The starting design was a 78-residue minibinder, modelled with its β-strands lying against loops and a strand of an acyltransferase from Eggerthellaceae.

Target sequence: MMEFVERLVCKLYRLVKMAFLRSRYGSRLDVGGPISFRNPFFCRLGPHGRMHLGRGAFFNYGCKIIAHEHIEIGADCLFGPNVQVFDFDHGHDRSDIAYKKQGMETKPVTIGSNVWLGANVVVLKGVTIGDNAIVGAGTIVSHDVPPDVTVYSKQDIRTVRH

Starting binder: MEISKNFKRIQFKANKKKFEKTLKAVKKARKKGLIVFYEEFGTDDEPYADVAVGFKKEKQKELREKFLEELEKIKNEN

The two are predicted to dock like this:
């Protein structure tokens, strides 16, 4: 049952969380206008990271947006549950010890305006997603996506029985 | 990763009843072979259903259009 008090508390929580994030990161987190999200929402900047969140963006529960260099998200984007956006990785250098101090590689991520990222989409470093693109649920985006198209994962699951 | 221009999108405000009807329609469309992406988003004050539907085979285009018509009826319920 939806109640007025519960809605008010949820609105307050979102405002407080955004105020905390803006206070924590200062000018490195640029929020272009009102945004909305469901909890949990993980927005983190590394020591040199910068992030822009465009007005009207919505992040469904479990989204993780983590910038170590630069992540740009345009206006009016819709992120499904558990979407992950990273402008970095750790798995490139096998000659080093397997710790985070082994040289993180970063490449900026740019997501245009009015983009829909379906549930469980992962956006990898260096990717540009054009305006109005739709990325189907479960897609790992490792290459640029043109504007005005839909991309999705081809599913070819084979079941082996004994 | 496949890239397609055969998708159409519909978005509408929805209450619990509309979400349930939409999900039923989505499941039915998937059984008929359409590719359907469905997300419930927005805050409690402004909940939305967002649906993208496409096809791989040209013969499925009419199925997509019939599905969109069904969603328009759901969208326009009072």
């Amino acid at each position: 049952m939806m109640e007025f008090v519960e809605r008010l508390v949820c609105k307050l929580y979102r405002l407080v969380k955004m105020a905390f994030l803006r206070s924590r990161y200062g000018s490195r987190l640029d929020v272009g206008g009102p945004i909305s999200f469901r909890n949990p929402f993980f927005c983190r900047l590394g020591p040199h990271g910068r992030m822009h969140l465009g007005r009207g963006a919505f992040f469904n529960y479990g989204c993780k947006i983590i910038a170590h260099e630069h992540i740009e998200i345009g206006a009016d984007c819709l992120f499904g549950p558990n979407v992950q956006v990273f402008d970095f990785d750790h798995g490139h250098d096998r000659s080093d010890i397997a710790y985070k101090k082994q040289g993180m590689e970063t490449k900026p991520v740019t997501i245009g305006s009015n983009v829909w990222l379906g549930a469980n989409v992962v956006v990898l470093k260096g990717v540009t997603i054009g305006d109005n693109a739709i990325v189907g649920a479960g897609t790992i985006v490792s290459h640029d996506v043109p504007p005005d198209v839909t991309v999705y994962s081809k599913q070819d699951i084979r079941t082996v029985r004994h | 990763m496949e890239i397609s221009k055969n998708f159409k999108r519909i978005q509408f405000k929805a209450n619990k009843k509309k979400f349930e009807k939409t999900l039923k329609a989505v499941k039915k469309a998937r059984k008929k072979g359409l590719i359907v992406f469905y997300e419930e988003f927005g805050t409690d004050d402004e909940p939305y259903a967002d649906v993208a539907v496409g096809f791989k085979k040209e013969k499925q285009k009419e199925l997509r259009e019939k599905f969109l018509e069904e969603l328009e009826k759901i969208k326009n319920e009072n």

The binder's first strand paired with the target through backbone hydrogen bonds, Glu2 to target Tyr152 and Ser4 to target Thr150. Binder residues Arg9, Phe37, Glu39, Asp50 and Ala52 gathered around target Trp116, while the loop after the third strand approached the target's basic Arg7, Lys11 and Arg14. All structures and outcomes came from computational prediction, and none from an assay.

## Trial 1: Position 41

With p.Phe41Leu, the design scored far below the starting one. Phe41, on the binder's third strand, had rested against target Phe58 and Leu78, and the leucine variant could not be placed reliably. The contacts left the size of this loss unexplained.

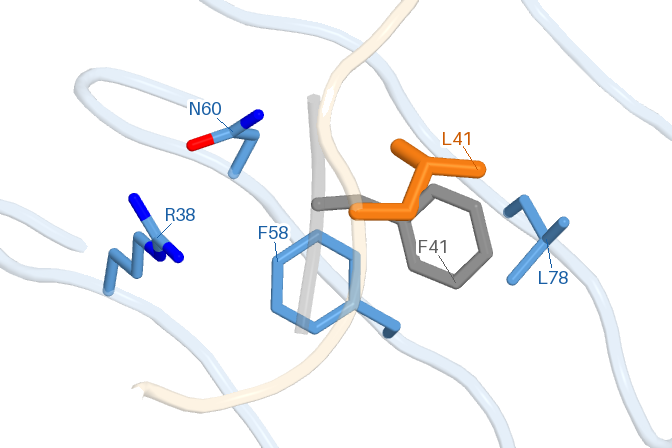
The p.Phe41Leu site, with the old side chain in gray, the new one in orange, and target Arg38, Phe58, Asn60 and Leu78 in blue. In every panel, a dashed line is a polar contact in that particular model; the text follows the consensus of the predictions, so the two can differ.

## Trial 2: Position 52

Predicted binding was much weaker after p.Ala52Ile. The fourth-strand alanine had sat against target Trp116, and the variant had no dependable pose. A branched side chain probably needed more room than the indole ring left.

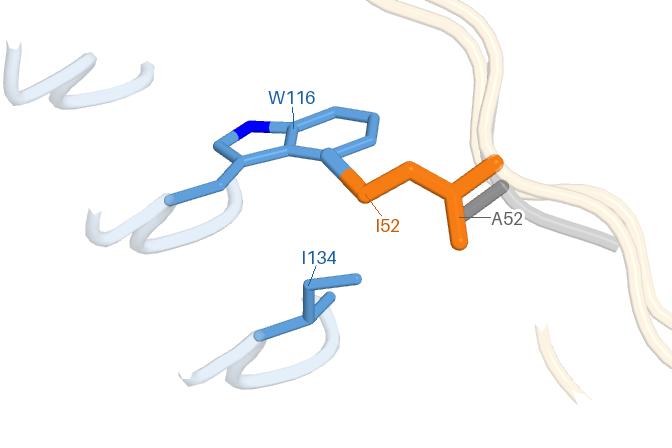
The p.Ala52Ile site beside target Trp116 and Ile134.

## Trial 3: Position 51

The mutation p.Val51Ile left the modelled interaction essentially unchanged. Both residues only grazed target Trp116. Side chains alternate between the faces of a strand, so this one probably pointed mostly away from the target.

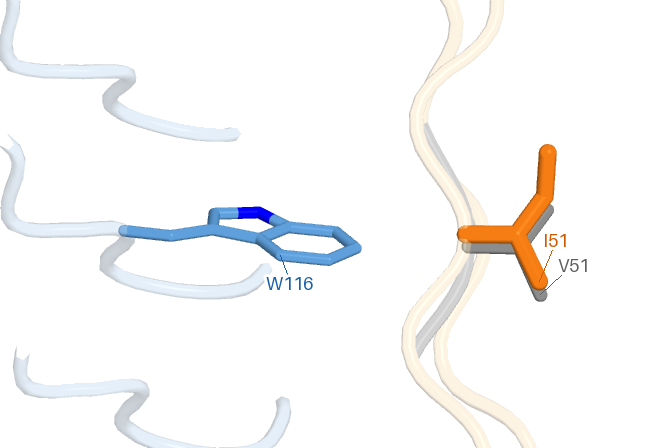
The p.Val51Ile site with target Trp116.

## Trial 4: Positions 39 and 50

A variant combining p.Glu39Trp and p.Asp50Trp was predicted to bind more weakly. Binder Trp39 lay against target Gly80, Pro81, Leu117 and Gly118, but lacked the glutamate's hydrogen bond to target Asn60 and its contact with Trp116. Binder Trp50 kept touching target Trp116 and also reached Leu78 and Ile134. Wider contact brought no benefit, though neither mutation could be blamed alone.

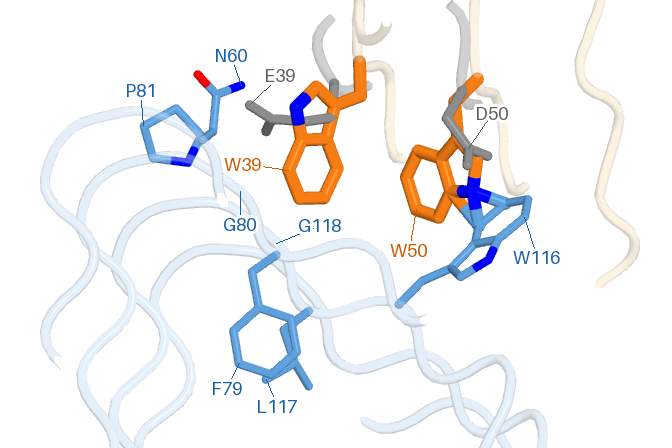
The mutations p.Glu39Trp and p.Asp50Trp among target residues including Asn60, Pro81 and Trp116.

## Trial 5: Alanine at position 9

By the model, p.Arg9Ala made the design far less likely to bind. Arg9, on the binder's second strand, had leaned on target Trp116, and without it the binder's placement became uncertain. Alanine was presumably too short to cover the ring.

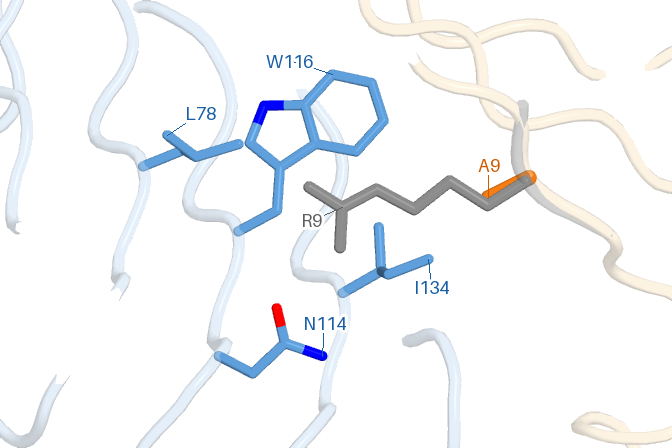
The p.Arg9Ala variant overlaid on the earlier pose, with target Leu78, Asn114, Trp116 and Ile134.

## Trial 6: Methionine at position 9

The p.Arg9Met variant also scored far below the starting design and gave no trustworthy complex. Since a long nonpolar chain could not replace arginine, the guanidinium group probably mattered. That group can both stack on aromatic rings and donate hydrogen bonds.

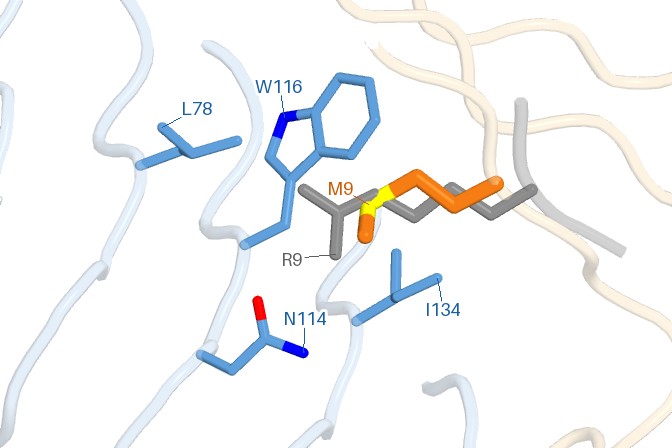
The p.Arg9Met site near target Leu78, Asn114, Trp116 and Ile134.

## Trial 7: Position 39

The modelled interaction got weaker with p.Glu39Asn. The third-strand glutamate had hydrogen-bonded to target Asn60 and touched Pro81 and Trp116, whereas the variant's pose was uncertain. Asparagine, although polar, may have lacked the necessary reach or charge.

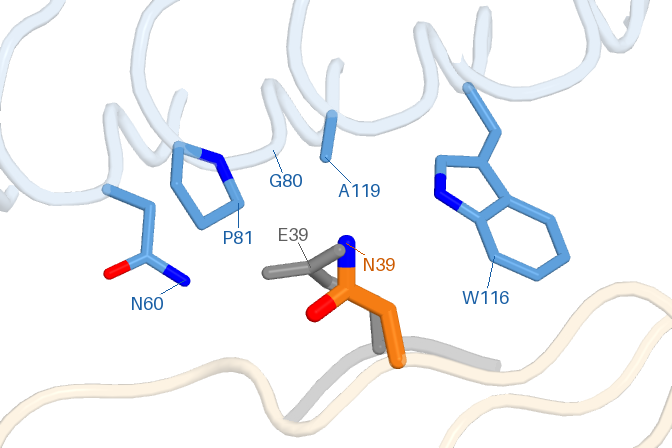
The p.Glu39Asn site with target Asn60, Pro81 and Trp116.

## Trial 8: Positions 39 and 51

Together, p.Glu39Tyr and p.Val51Leu made predicted binding much weaker. No reliable arrangement emerged to show their contacts. The result fitted a preference for glutamate opposite target Asn60, but the leucine could also have contributed.

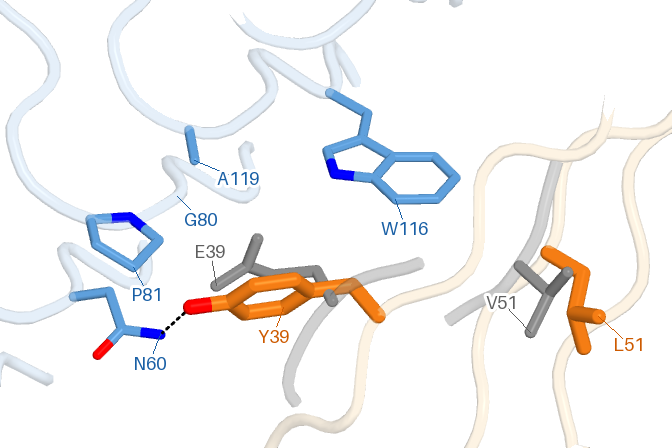
The mutations p.Glu39Tyr and p.Val51Leu with target Asn60, Pro81 and Trp116.

## Trial 9: Position 43

The p.Thr43Glu variant was predicted to bind more tightly and became the current lead. The loop threonine had merely touched target Arg14, whereas glutamate formed a salt bridge with it and a hydrogen bond to target Ser36. Charge complementarity plausibly explained the gain. Contacts shifted elsewhere too: binder Tyr48 met target Leu78, and binder Glu39 lost its hydrogen bond to target Asn60, suggesting that this bond alone did not explain that glutamate's value.

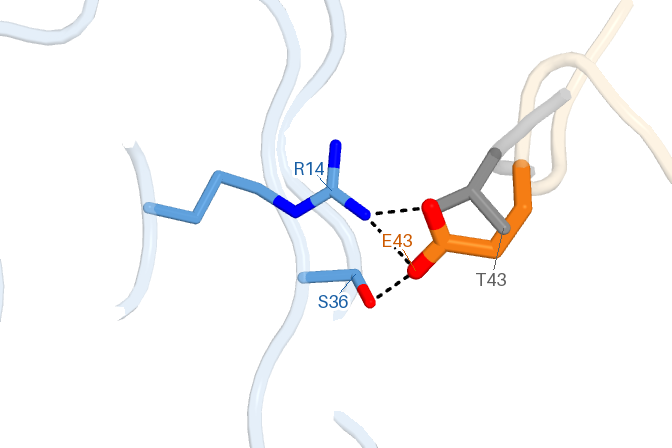
The p.Thr43Glu site beside target Arg14 and Ser36.

## Trial 10: Positions 41 and 64

The pair p.Phe41Ala and p.Arg64Gln scored above the current lead, and both were carried forward. Binder Phe41 had by then touched target Phe58, Leu78, Phe79, Gly80 and Trp116, of which alanine kept only Phe58. Binder Glu39 regained its bond to target Asn60 and reached Leu78, perhaps using the vacated space. Position 64, in the binder's second helix, made no lasting target contact before or after, but its contribution was not isolated. Why leucine at 41 had fared so differently, in an earlier background, remained unclear.

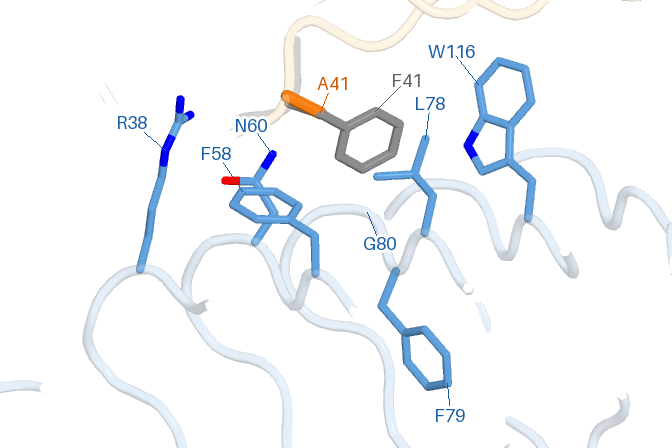
The p.Phe41Ala site among target residues including Phe58, Asn60, Leu78 and Trp116.

## Trial 11: Positions 2 and 3

Predicted binding stayed about level with p.Glu2Arg and p.Ile3Val, and neither was kept. Binder Arg2 lost a side-chain hydrogen bond to target Tyr152 and brought positive charge near Lys154, while binder Val3 touched target Val149 but no longer Val151. The backbone bond to target Tyr152 survived, which may explain this strand's tolerance.

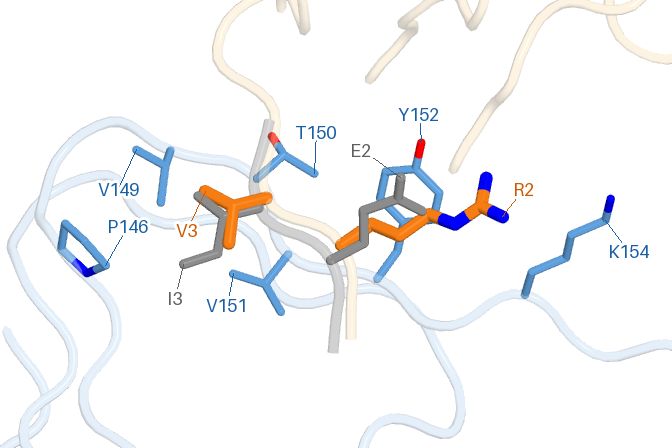
The mutations p.Glu2Arg and p.Ile3Val alongside target Val149, Val151, Tyr152 and Lys154.

## Trial 12: Positions 7 and 37

With p.Phe7Arg and p.Phe37His, the design was far less likely to bind, by the model. Binder Phe7, in a loop, had covered target Thr150 and Tyr152, and binder Phe37, on the third strand, had spanned target Trp116, Gly136 and Tyr152. The variant could not be positioned with confidence. Polar replacements probably suited this aromatic patch poorly, at one position or both.

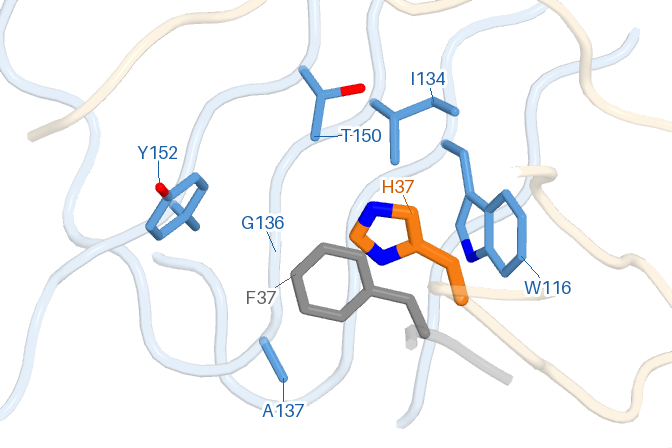
The p.Phe37His site facing target Trp116, Ile134, Gly136 and Tyr152.

## Trial 13: Positions 7 and 43

Combining p.Phe7Gln and p.Glu43Gln greatly weakened the modelled interaction. Binder Gln7 lost contact with target Tyr152 and only brushed Ile134 and Thr150. Binder Gln43 hydrogen-bonded to target Arg14 and the backbone of target Phe37, but could not form a salt bridge. New polar contacts, here and elsewhere, apparently did not make up for the missing ring and charge.

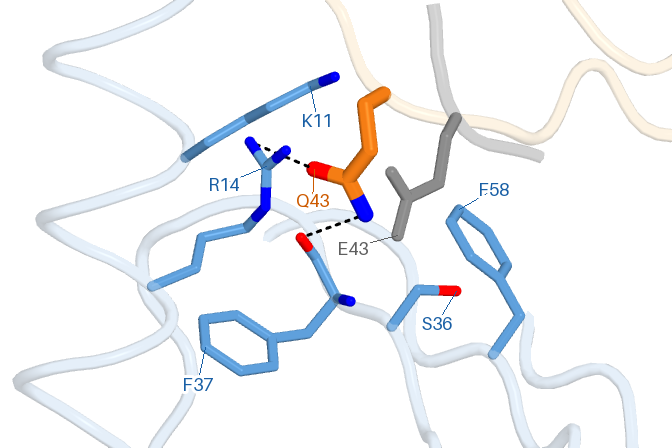
The p.Glu43Gln site with target Arg14, Ser36 and Phe37.

## Trial 14: Position 56

The p.Lys56Glu variant scored about the same as the current lead and was not retained. Where the loop lysine had hardly reached target Tyr152, glutamate hydrogen-bonded to it and formed a salt bridge with target Lys154. Binder Glu2 meanwhile lost its side-chain bond to that tyrosine, so gain and loss may have cancelled.

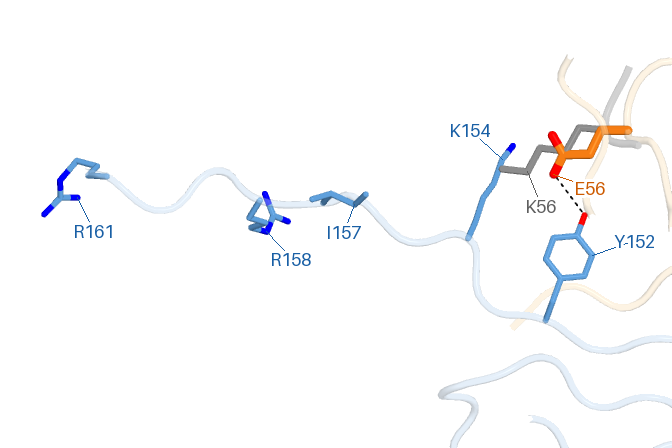
The p.Lys56Glu site near target residues including Tyr152 and Lys154.

## Trial 15: Positions 3 and 43

A design carrying p.Ile3Tyr and p.Glu43Gln was predicted to bind more weakly. Binder Tyr3 traded target Val149 for Pro146, and binder Gln43 hydrogen-bonded to target Arg14 and Ser36 in place of the salt bridge. Both trials with this glutamine lost ground, which suggested a role for the charge, although neither isolated it.

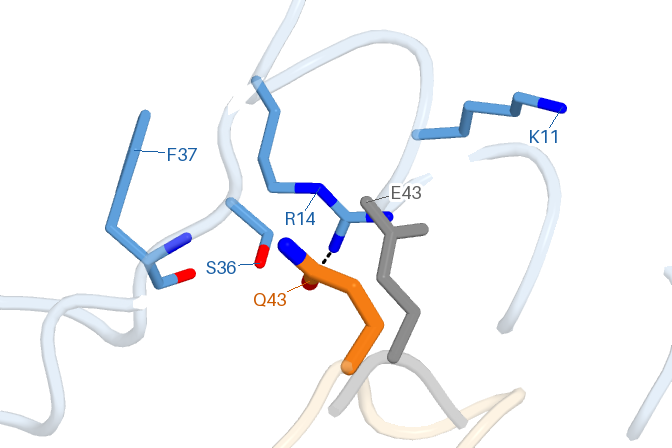
The p.Glu43Gln site beside target Lys11, Arg14, Ser36 and Phe37.

## Trial 16: Positions 7 and 42

After p.Phe7Tyr and p.Gly42Val, predicted binding was far weaker, and the complex had no well-defined pose. Binder Gly42 had bonded through its backbone to target Arg38. Valine may have restricted that loop's shape, or the added hydroxyl at position 7 may have fitted poorly against target Thr150 and Tyr152.

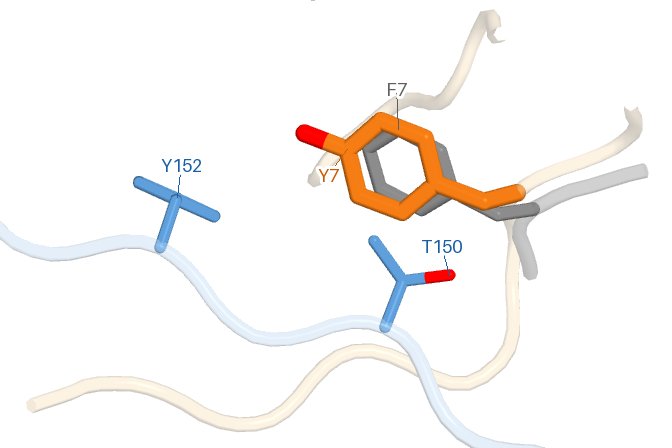
The p.Phe7Tyr site with target Thr150 and Tyr152.

## Trial 17: Positions 7 and 40

The combination of p.Phe7Ala and p.Glu40Gln scored far below the current lead. Binder Ala7 lost target Tyr152 and scarcely met Thr150, and binder Arg9 slipped off target Ile134. Binder Gln40 made backbone hydrogen bonds to target Arg38 and Asn60, which the glutamate had only skimmed in the current lead. Loss of the ring was therefore the likelier cause, though unproven.

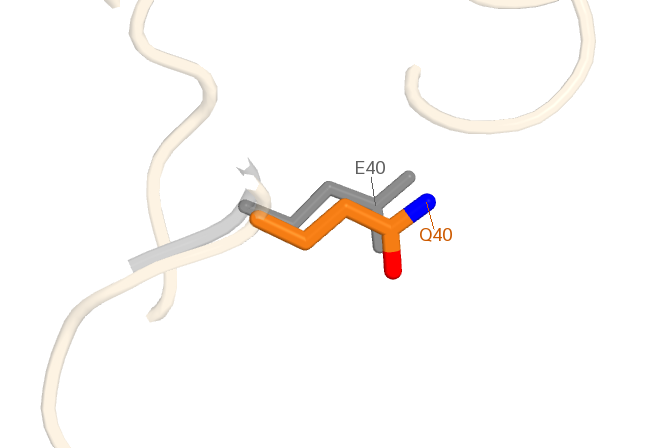
The p.Glu40Gln site, with no target residue near enough to draw.

## Trial 18: Position 50

The modelled interaction got stronger with p.Asp50Ala, which was kept. The fourth-strand aspartate had touched target Leu78 and Trp116. Alanine retained only the tryptophan contact, while binder Phe37 gained one with target Ile134. Removing a carboxylate from nonpolar surroundings probably lowered the cost of shedding water, without adding the bulk of the tryptophan tried earlier.

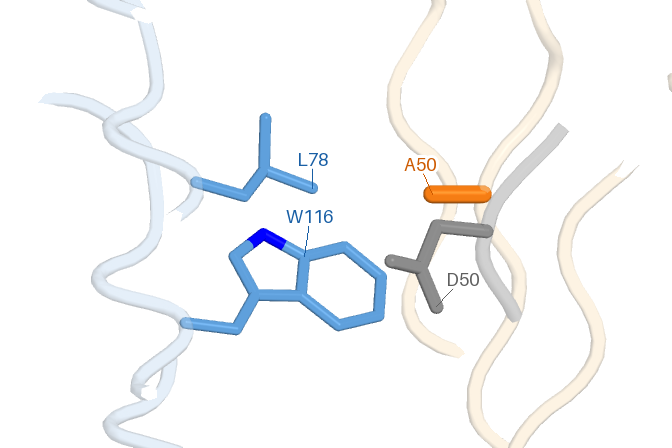
The p.Asp50Ala site beside target Leu78 and Trp116.

## The resulting design

The best design carried p.Phe41Ala, p.Thr43Glu, p.Asp50Ala and p.Arg64Gln. It scored far above the starting design, and its interface was predicted with confidence.

Final binder: MEISKNFKRIQFKANKKKFEKTLKAVKKARKKGLIVFYEEAGEDDEPYAAVAVGFKKEKQKELQEKFLEELEKIKNEN

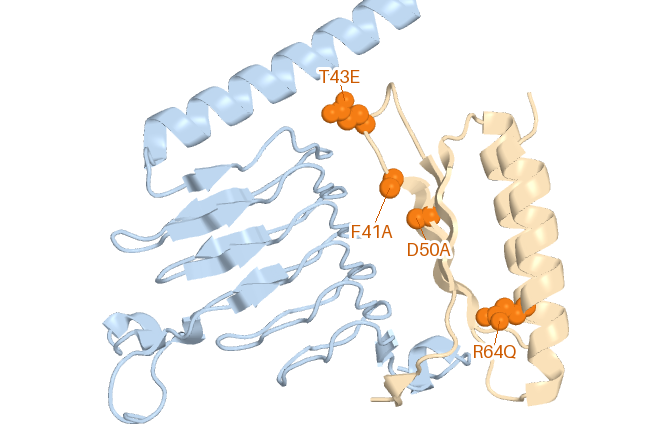
The whole final complex, with the target in pale blue, the binder in pale orange and the mutated side chains as orange spheres.

The predictions favored a binder that paired its first strand with target Thr150 and Tyr152 and fitted closely around target Trp116. That fit called for arginine at binder position 9, glutamate at 39 and small alanines at 50 and 52. Phenylalanines at 7 and 37 appeared to carry the packing on target Tyr152, although they were changed only in double mutants. Less directly, the results supported alanine at 41 and glycine at 42. Glutamate was favored at 43, near target Arg14, though the final model retained only its contact with target Ser36.

Binder positions 2, 3 and 56 tolerated the changes tried, as did 51 with isoleucine. The predictions argued against adding bulk beside target Trp116, replacing binder Arg9 or Glu39, and exchanging the binder's phenylalanines at 7 and 37 for small or polar side chains.